# A helical minibinder against a Rhodococcus NTF2 family protein

The target is a nuclear transport factor 2 (NTF2) family protein from Rhodococcus, possibly a single domain of it.

Target sequence: MSIDSNLALLRYYAALDRSDAAAALGMVEPDVAFTLTLPGAVTRGRGPDDLRAYIDNRGTTERRHVPLRATRTDDVEFVYGAVTESGNVTGHFSATARVTDAGRIAAYLVVFDPEARVVESSTA

Starting design: GEEEEEEEEEEEELKKLIKKLIRYIKQFKEHMDPDDEDAKEQIPLMILHVKELAKYVKDKKFIAEVEKFLKELQ

Backbone model:
């Protein structure tokens, strides 16, 4: 199964993973609506300033989003993958976004499931 | 092999994410502000999210539970 790196969500996560908040925020519409479902907390917001606040409140751990599934149907993108911190899987995420004709995210939902490591073998 | 092991791990993690998403959707609908247009847009996205994740789950009993939930959201 191939991963299409042109998806807006994938570019957003790549920018996050290189600590480029400005690039990540450039991937969203001025009126983006988002919902972040984390253990014990749900964060909702609107606009890049709210999203920046979330991004800035993340830790300083070397975090990466490793996509395992990615697809687009019409104007909706879907990405499912693992999250690693310093090379160790710390959980899995699933994200869905509505993307405008300009290629920017207008609506965004992510669910993250933090879990004890299940398997660290030979994942590409 | 490696590919099969990764698919089994992925399926289990997908089930966990689907369950969490379903729990969240129930809470979201219960507490959403009916005048919040951004919240209204999130419901269809959440439904698509569940449907997309479910495509990668082979456990038929689990999928039947998911379909029951989606029917109740109508």
């Amino acid at each position: 199964m191939s991963i299409d790196s042109n998806l807006a969500l994938l570019r957003y996560y790549a920018a996050l993973d290189r600590s480029d908040a400005a690039a990540a925020l450039g991937m969203v519409e001025p009126d983006v609506a988002f919902t972040l479902t984390l253990p014990g907390a749900v964060t909702r917001g609107r606009g890049p300033d709210d999203l920046r606040a979330y991004i800035d409140n993340r830790g300083t751990t070397e975090r990466r989003h490793v996509p395992l599934r990615a697809t687009r149907t019409d104007d909706v993108e879907f990405v499912y993958g693992a999250v690693t911190e310093s090379g160790n899987v710390t959980g899995h995420f699933s994200a869905t976004a509505r993307v405008t004709d300009a290629g920017r995210i207008a609506a965004y939902l992510v669910v993250f499931d933090p879990e004890a490591r299940v398997v660290e073998s030979s994942t590409a | 092999g490696e590919e099969e092991e990764e698919e089994e791990e992925e399926e289990e993690e997908l089930k966990k994410l689907i369950k969490k998403l379903i729990r969240y959707i129930k809470q979201f609908k219960e507490h959403m502000d009916p005048d919040d247009e951004d919240a209204k847009e999130q419901i269809p996205l959440m439904i698509l999210h569940v449907k997309e994740l479910a495509k990668y789950v082979k456990d038929k009993k689990f999928i039947a539970e998911v379909e029951k939930f989606l029917k109740e959201l109508q």

The 74-residue binder lays two helices across the target's strands. Helix 1 runs past target Tyr80, His92, Val111 and Asp113, while helix 2 covers Val76, Phe78, Ser94, Thr96 and Leu109. Salt bridges to target arginines lie around the edges.

All structures and binding outcomes here are computed predictions, not laboratory measurements. Each trial mutates the reference, meaning the best binder so far, and is compared with it.

## Helix 1 near target Tyr80 and His92

Trial 1. Binder Leu14 rests against target Tyr80. What does L14R do?

Result: Affinity is expected to stay about the same, and the reference stands. Arg14 finds no lasting partner and the binder shifts, losing its salt bridge from Glu10 to target Arg69. New contacts from binder Tyr24 and Phe28 may compensate.

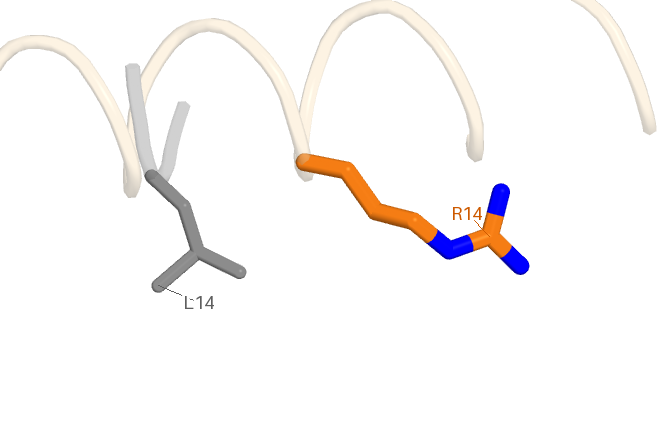
L14R, with the old binder overlaid on the new pose and no target residue near enough to draw; close-ups show old side chains gray, new ones orange and target residues blue. These views use one predicted model apiece and draw its polar contacts as dashes; the discussion ignores those that don't recur across predictions.

Trial 2. Binder Glu13 touches target His92 and lies near the like-charged Asp113. How does E13W fare?

Result: No real change in affinity is predicted, so Glu13 stays. Trp13 removes the charge and meets target Tyr80 as well as His92. The contacts do not explain why this brings no gain.

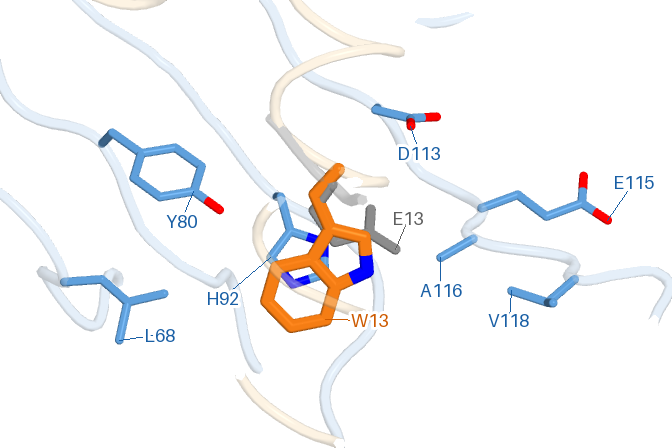
E13W with target Tyr80, His92 and Asp113.

Trial 3. Binder Leu17 sits among target Tyr80, His92, Val111, Phe112 and Asp113. What follows from L17H?

Result: The mutation is expected to leave affinity much as it was and is not kept. His17 gives up target His92 and Phe112, but reaches Phe93 and hydrogen-bonds to Ser94. The polar bond plausibly offsets the lost packing.

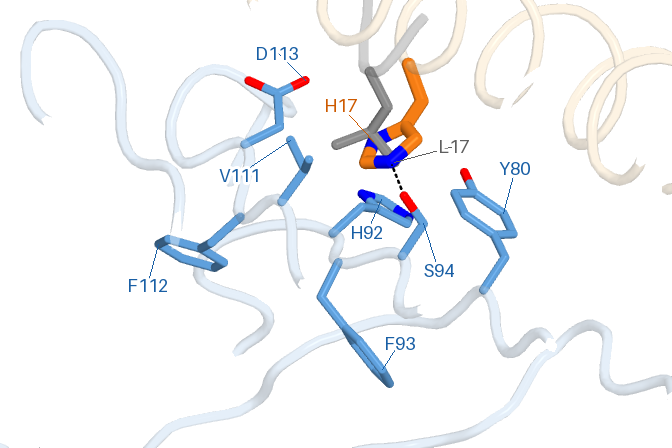
L17H amid target Tyr80, Phe93, Ser94 and Val111.

## Helix 2 and the near end of helix 1

Trial 4. Binder Leu48, on helix 2, contacts target Val76. Does L48I make a difference?

Result: L48I is expected to enhance affinity and enters the reference. Ile48 touches the same valine. Branching nearer the backbone may give a snugger fit, though the contacts alone do not show why.

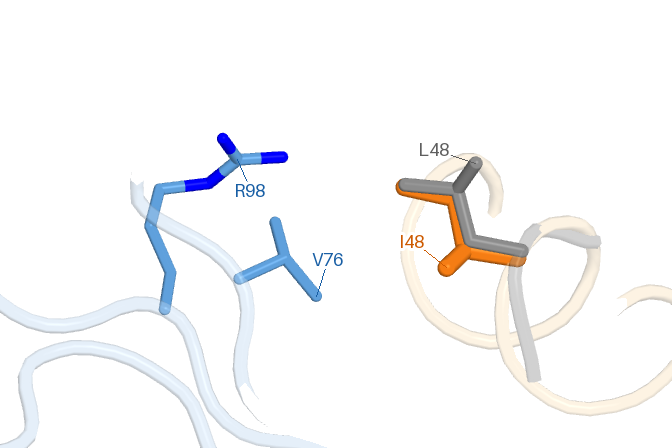
L48I beside target Val76 and Arg98.

Trial 5. Binder Glu10 forms a salt bridge with target Arg69 and leans on Tyr80. What happens with E10L?

Result: Leucine is expected to reduce affinity and is set aside. It still meets target Tyr80 but cannot pair with Arg69, and binder Leu17 and Lys20 also lose contacts. The salt bridge probably helps hold helix 1 in place.

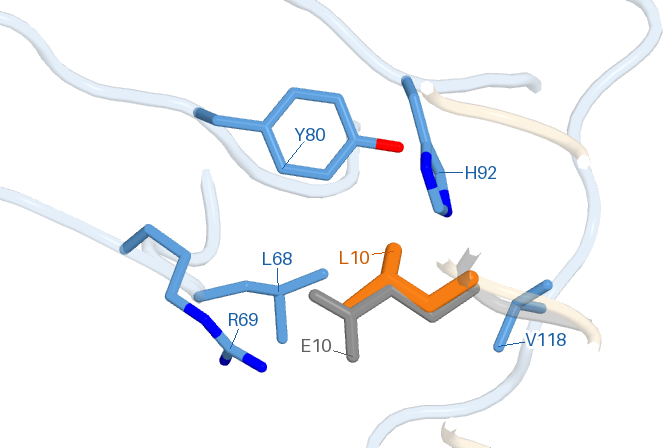
E10L near target Arg69 and Tyr80.

Trial 6. In the current reference, binder Glu13 touches target His92 and Arg117, still close to Asp113. What does the charge reversal E13K do?

Result: Predicted affinity holds steady, and the reference is unchanged. Lys13 only grazes target Glu115 and Ala116, while binder Leu14 and Leu17 lose Tyr80. Any relief from repulsion may be cancelled by looser packing.

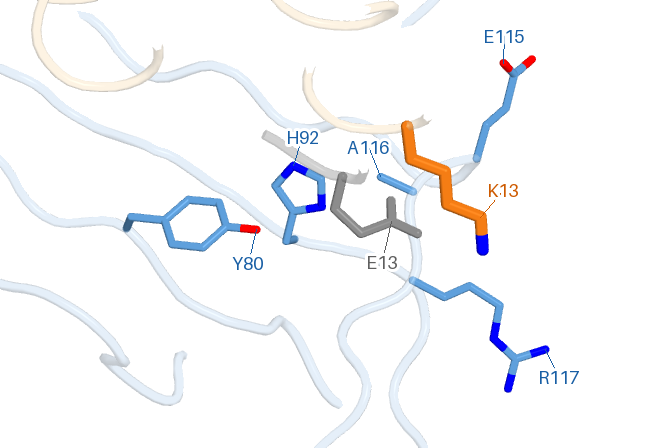
E13K with target His92, Glu115, Ala116 and Arg117.

Trial 7. Binder Glu9 has no regular target partner. Binder His49 nestles among target Phe78, Ala95 and Leu109 and hydrogen-bonds to Ser94 and Thr96. How does E9V+H49F fare?

Result: The pair is expected to reduce affinity sharply and is discarded. The binder cannot be placed reliably, so its new contacts are unknown. Phenylalanine cannot make histidine's side-chain hydrogen bonds, which makes H49F the likelier cause, but neither mutation is tested alone.

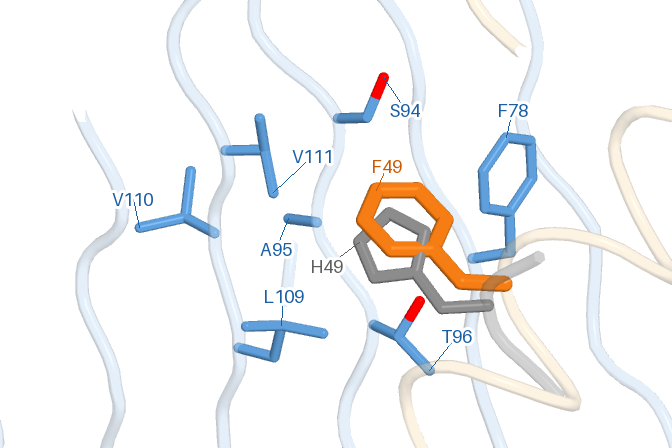
H49F with target Phe78, Ser94, Thr96 and Leu109.

Trial 8. Binder Glu13 still lies against target His92 and Arg117, near Asp113. What about E13L?

Result: Leu13 is expected to enhance affinity and joins Ile48 in the reference. It fits against target Tyr80, His92 and Asp113, although the binder loses a salt bridge to Arg44 and a hydrogen bond to Ala33 elsewhere. Since tryptophan and lysine also removed the acid without benefit, a compact hydrophobic shape probably matters.

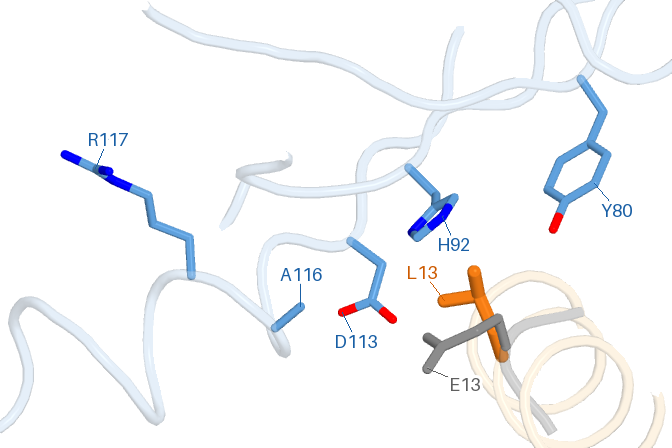
E13L against target Tyr80, His92 and Asp113.

## The loop and the flanks of the interface

Trial 9. Binder Met32, in the loop between the interface helices, makes no consistent target contact. What comes of M32F?

Result: Little change in affinity is expected, and Met32 remains. Phe32 reaches target Arg44, but binder Lys16 loses its salt bridge to Glu115 and binder Leu45 leaves Val76. Gain and losses may balance.

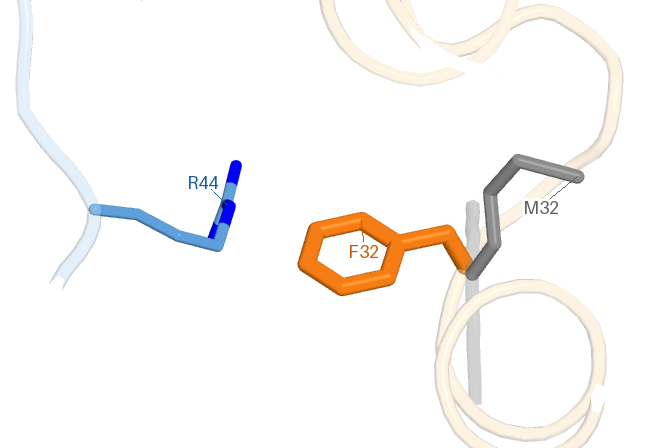
M32F beside target Arg44.

Trial 10. Binder Leu53 lies against target Phe78 and Ser94. What is the effect of L53Y?

Result: Tyrosine is expected to reduce affinity, so leucine stays. Tyr53 keeps both partners and hydrogen-bonds to target His92 and Ser94. However, binder Leu17 and Lys20 lose target Val111, and Leu17 also loses Tyr80. The larger ring seems to displace helix 1, costing more than its hydrogen bonds return.

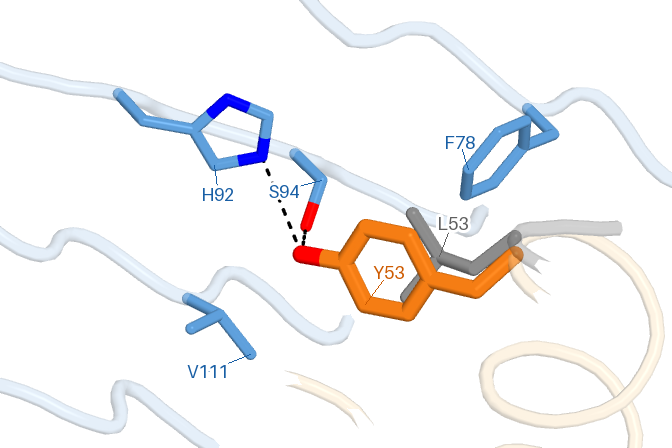
L53Y with target Phe78, His92, Ser94 and Val111.

Trial 11. Binder Lys16 forms a salt bridge with target Glu115. How does K16E fare?

Result: The reversal is expected to reduce affinity and is dropped. Glu16 merely brushes target Asp113 and Arg117, and binder Leu17 and Lys20 come away from Val111. An acid probably sits poorly beside the target's Asp113 and Glu115.

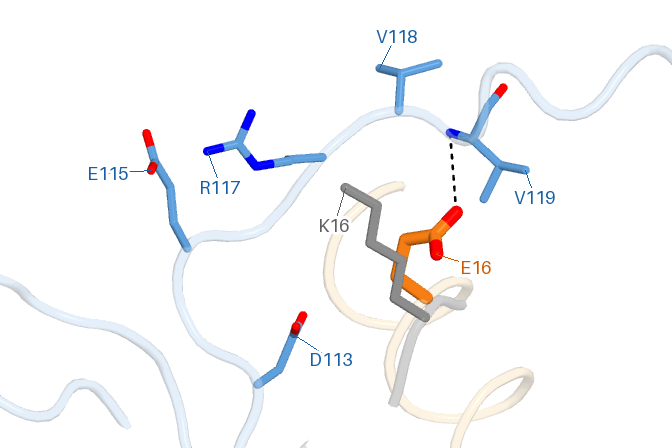
K16E near target Asp113, Glu115 and Arg117.

Trial 12. Binder Asp38 pairs with target Arg46. Does lengthening it with D38E matter?

Result: Affinity is predicted to be similar, and Asp38 is retained. Glu38 keeps the salt bridge and lies along the arginine, while binder Gln42 loses its hydrogen bond to target Thr35. Either acid appears able to serve.

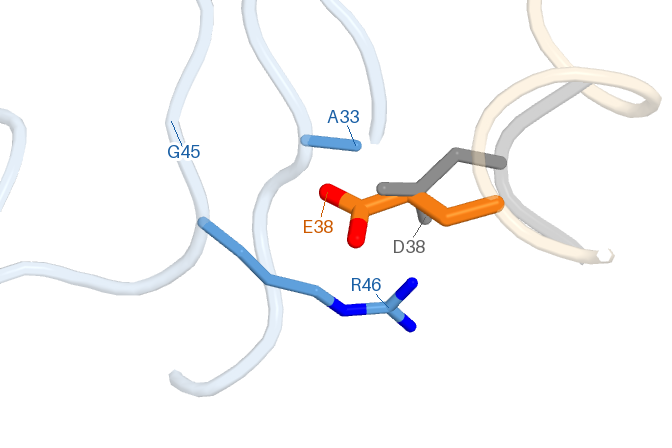
D38E with target Ala33 and Arg46.

Trial 13. Binder Tyr24 covers target Thr35 and Val42. What does Y24D do?

Result: The expected effect on affinity is neutral, leaving the reference as it is. Asp24 hydrogen-bonds to target Thr37, and binder Met46 now meets Thr35. These contacts may make up for the missing ring.

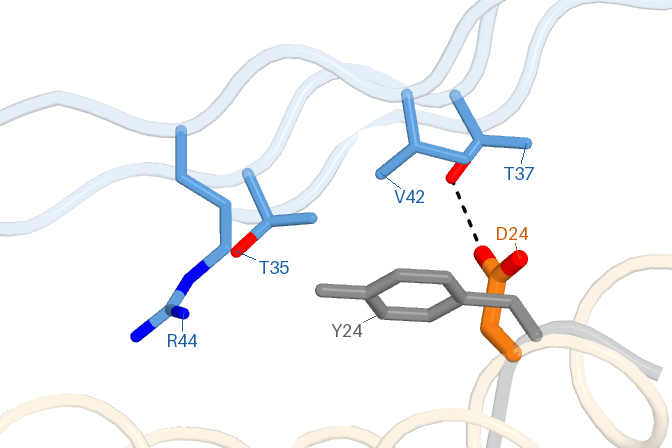
Y24D among target Thr35, Thr37 and Val42.

## Around target Tyr80 and Asp113

Trial 14. Binder Leu13 contacts target Tyr80, His92 and Asp113, and binder Tyr56 rests on target Arg69. What follows from L13K+Y56W?

Result: Together they are expected to reduce affinity, and neither is kept. Lys13 turns toward target Val119 and Arg117, hydrogen-bonding to the latter's backbone, while Trp56 adds contacts with target Phe78 and Tyr80. Losing leucine's packing is a plausible cause, consistent with trials 6 and 8, but tryptophan's share is unknown.

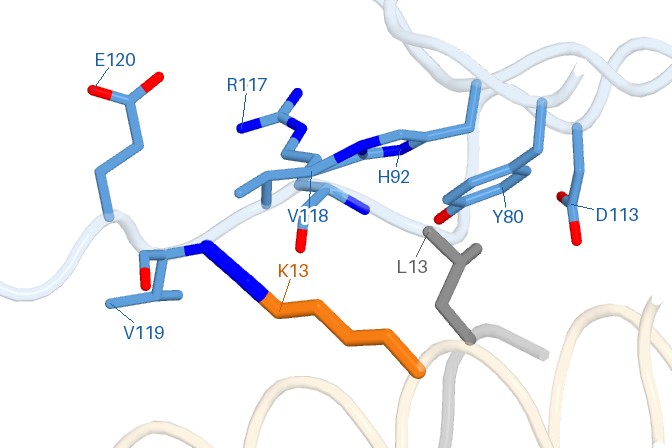
L13K with target Tyr80, His92, Arg117 and Val119.

Trial 15. Binder Lys20 touches target Val111, hydrogen-bonds to the Phe112 backbone and forms a salt bridge with Asp113. What happens with K20E?

Result: Predicted affinity scarcely moves, and Lys20 stays. Glu20 trades those partners for target Pro39. Binder Lys16 switches from target Glu115 to Asp113, which may cushion the loss.

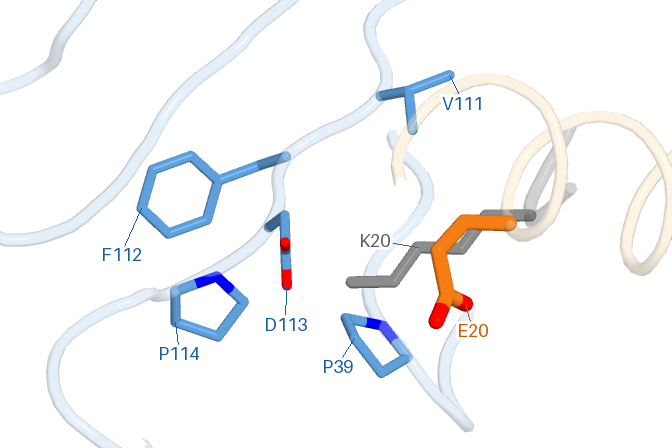
K20E with target Pro39, Val111, Phe112 and Asp113.

Trial 16. Binder Leu13 meets target Tyr80, His92 and Asp113, while binder Lys16 pairs with target Glu115. How does L13I+K16R fare?

Result: This combination is expected to enhance affinity and becomes the reference. Ile13 keeps target Tyr80 and His92, Arg16 forms a salt bridge with Asp113, and binder Gln42 regains its hydrogen bond to the target's Ala33 backbone. A hydrophobe on the rings and a base on the acid seem a good match, though the credit cannot be divided.

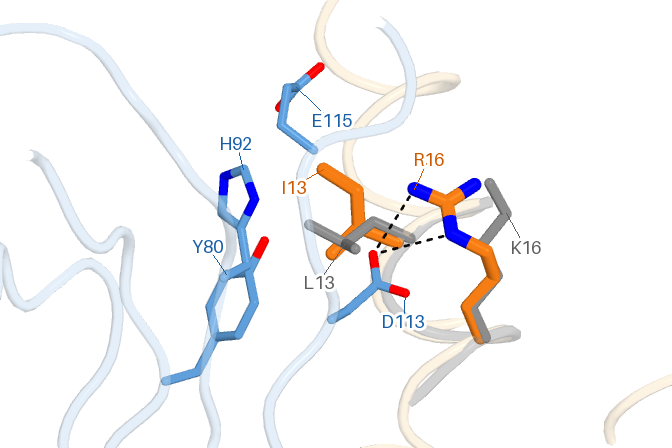
L13I+K16R with target Tyr80, His92, Asp113 and Glu115.

## Acidic residues of the loop and helix 2

Trial 17. Binder Asp36 skims target Arg44, while binder Glu52 hydrogen-bonds to target Thr71 and touches Phe78. What does D36H+E52S do?

Result: Affinity is expected to be essentially unchanged, and the pair is not adopted. His36 has no stable partner, and Ser52 keeps only target Phe78. The lost interactions probably contribute little.

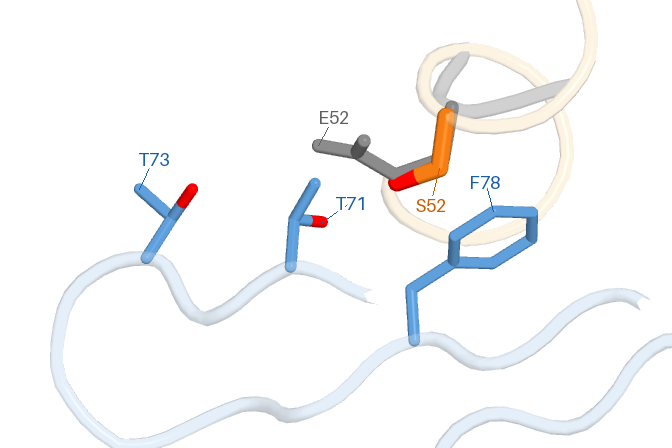
E52S near target Thr71, Thr73 and Phe78.

Trial 18. Binder Glu41 makes only glancing contact with target Arg46. What about E41M?

Result: No appreciable shift in affinity is predicted, so the reference stands. Met41 does not engage the target, while binder His49 regains a hydrogen bond to the target's Ser94 backbone. Position 41 appears to carry little of the interface.

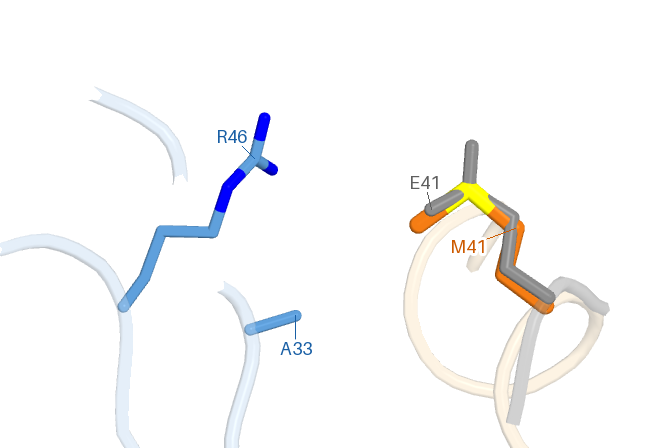
E41M near target Ala33 and Arg46.

## What the target wants from a binder

The best design comes from trial 16 and carries E13I+K16R+L48I relative to the start. Together these mutations are expected to enhance affinity greatly, and the interface is modelled with confidence.

Final design: GEEEEEEEEEEEILKRLIKKLIRYIKQFKEHMDPDDEDAKEQIPLMIIHVKELAKYVKDKKFIAEVEKFLKELQ

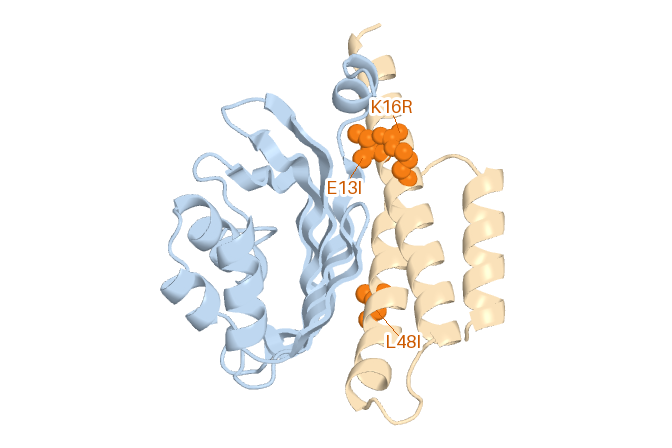
The final complex, with the target pale blue, the binder pale orange and side chains that differ from the start as orange spheres.

On helix 1, the predictions favor leucine or isoleucine at binder position 13, against target Tyr80 and His92. They also favor an acid at 10 for target Arg69 and a base at 16 for the acidic patch of Asp113 and Glu115. Binder Leu17, Lys20 and Leu21 cover target Val111, and contact with that valine is lost in several designs predicted to bind more weakly.

On helix 2, the predictions favor isoleucine at 48 against target Val76 and leucine over tyrosine at 53. Binder His49, hydrogen-bonded to target Ser94 and Thr96, looks worth preserving, though it was changed only as part of a pair. Binder Leu45 and Met46 supply hydrophobic packing and Gln42 adds hydrogen bonds, but these positions are untested. Either acid at 38 suits target Arg46.

Binder positions 14, 17, 20, 24, 32 and 41 tolerate the replacements tried, as do 36 and 52 together. The predictions argue against removing the acid at 10, placing one at 16, or adding bulk at 53 that disturbs helix 1, even when it brings new hydrogen bonds.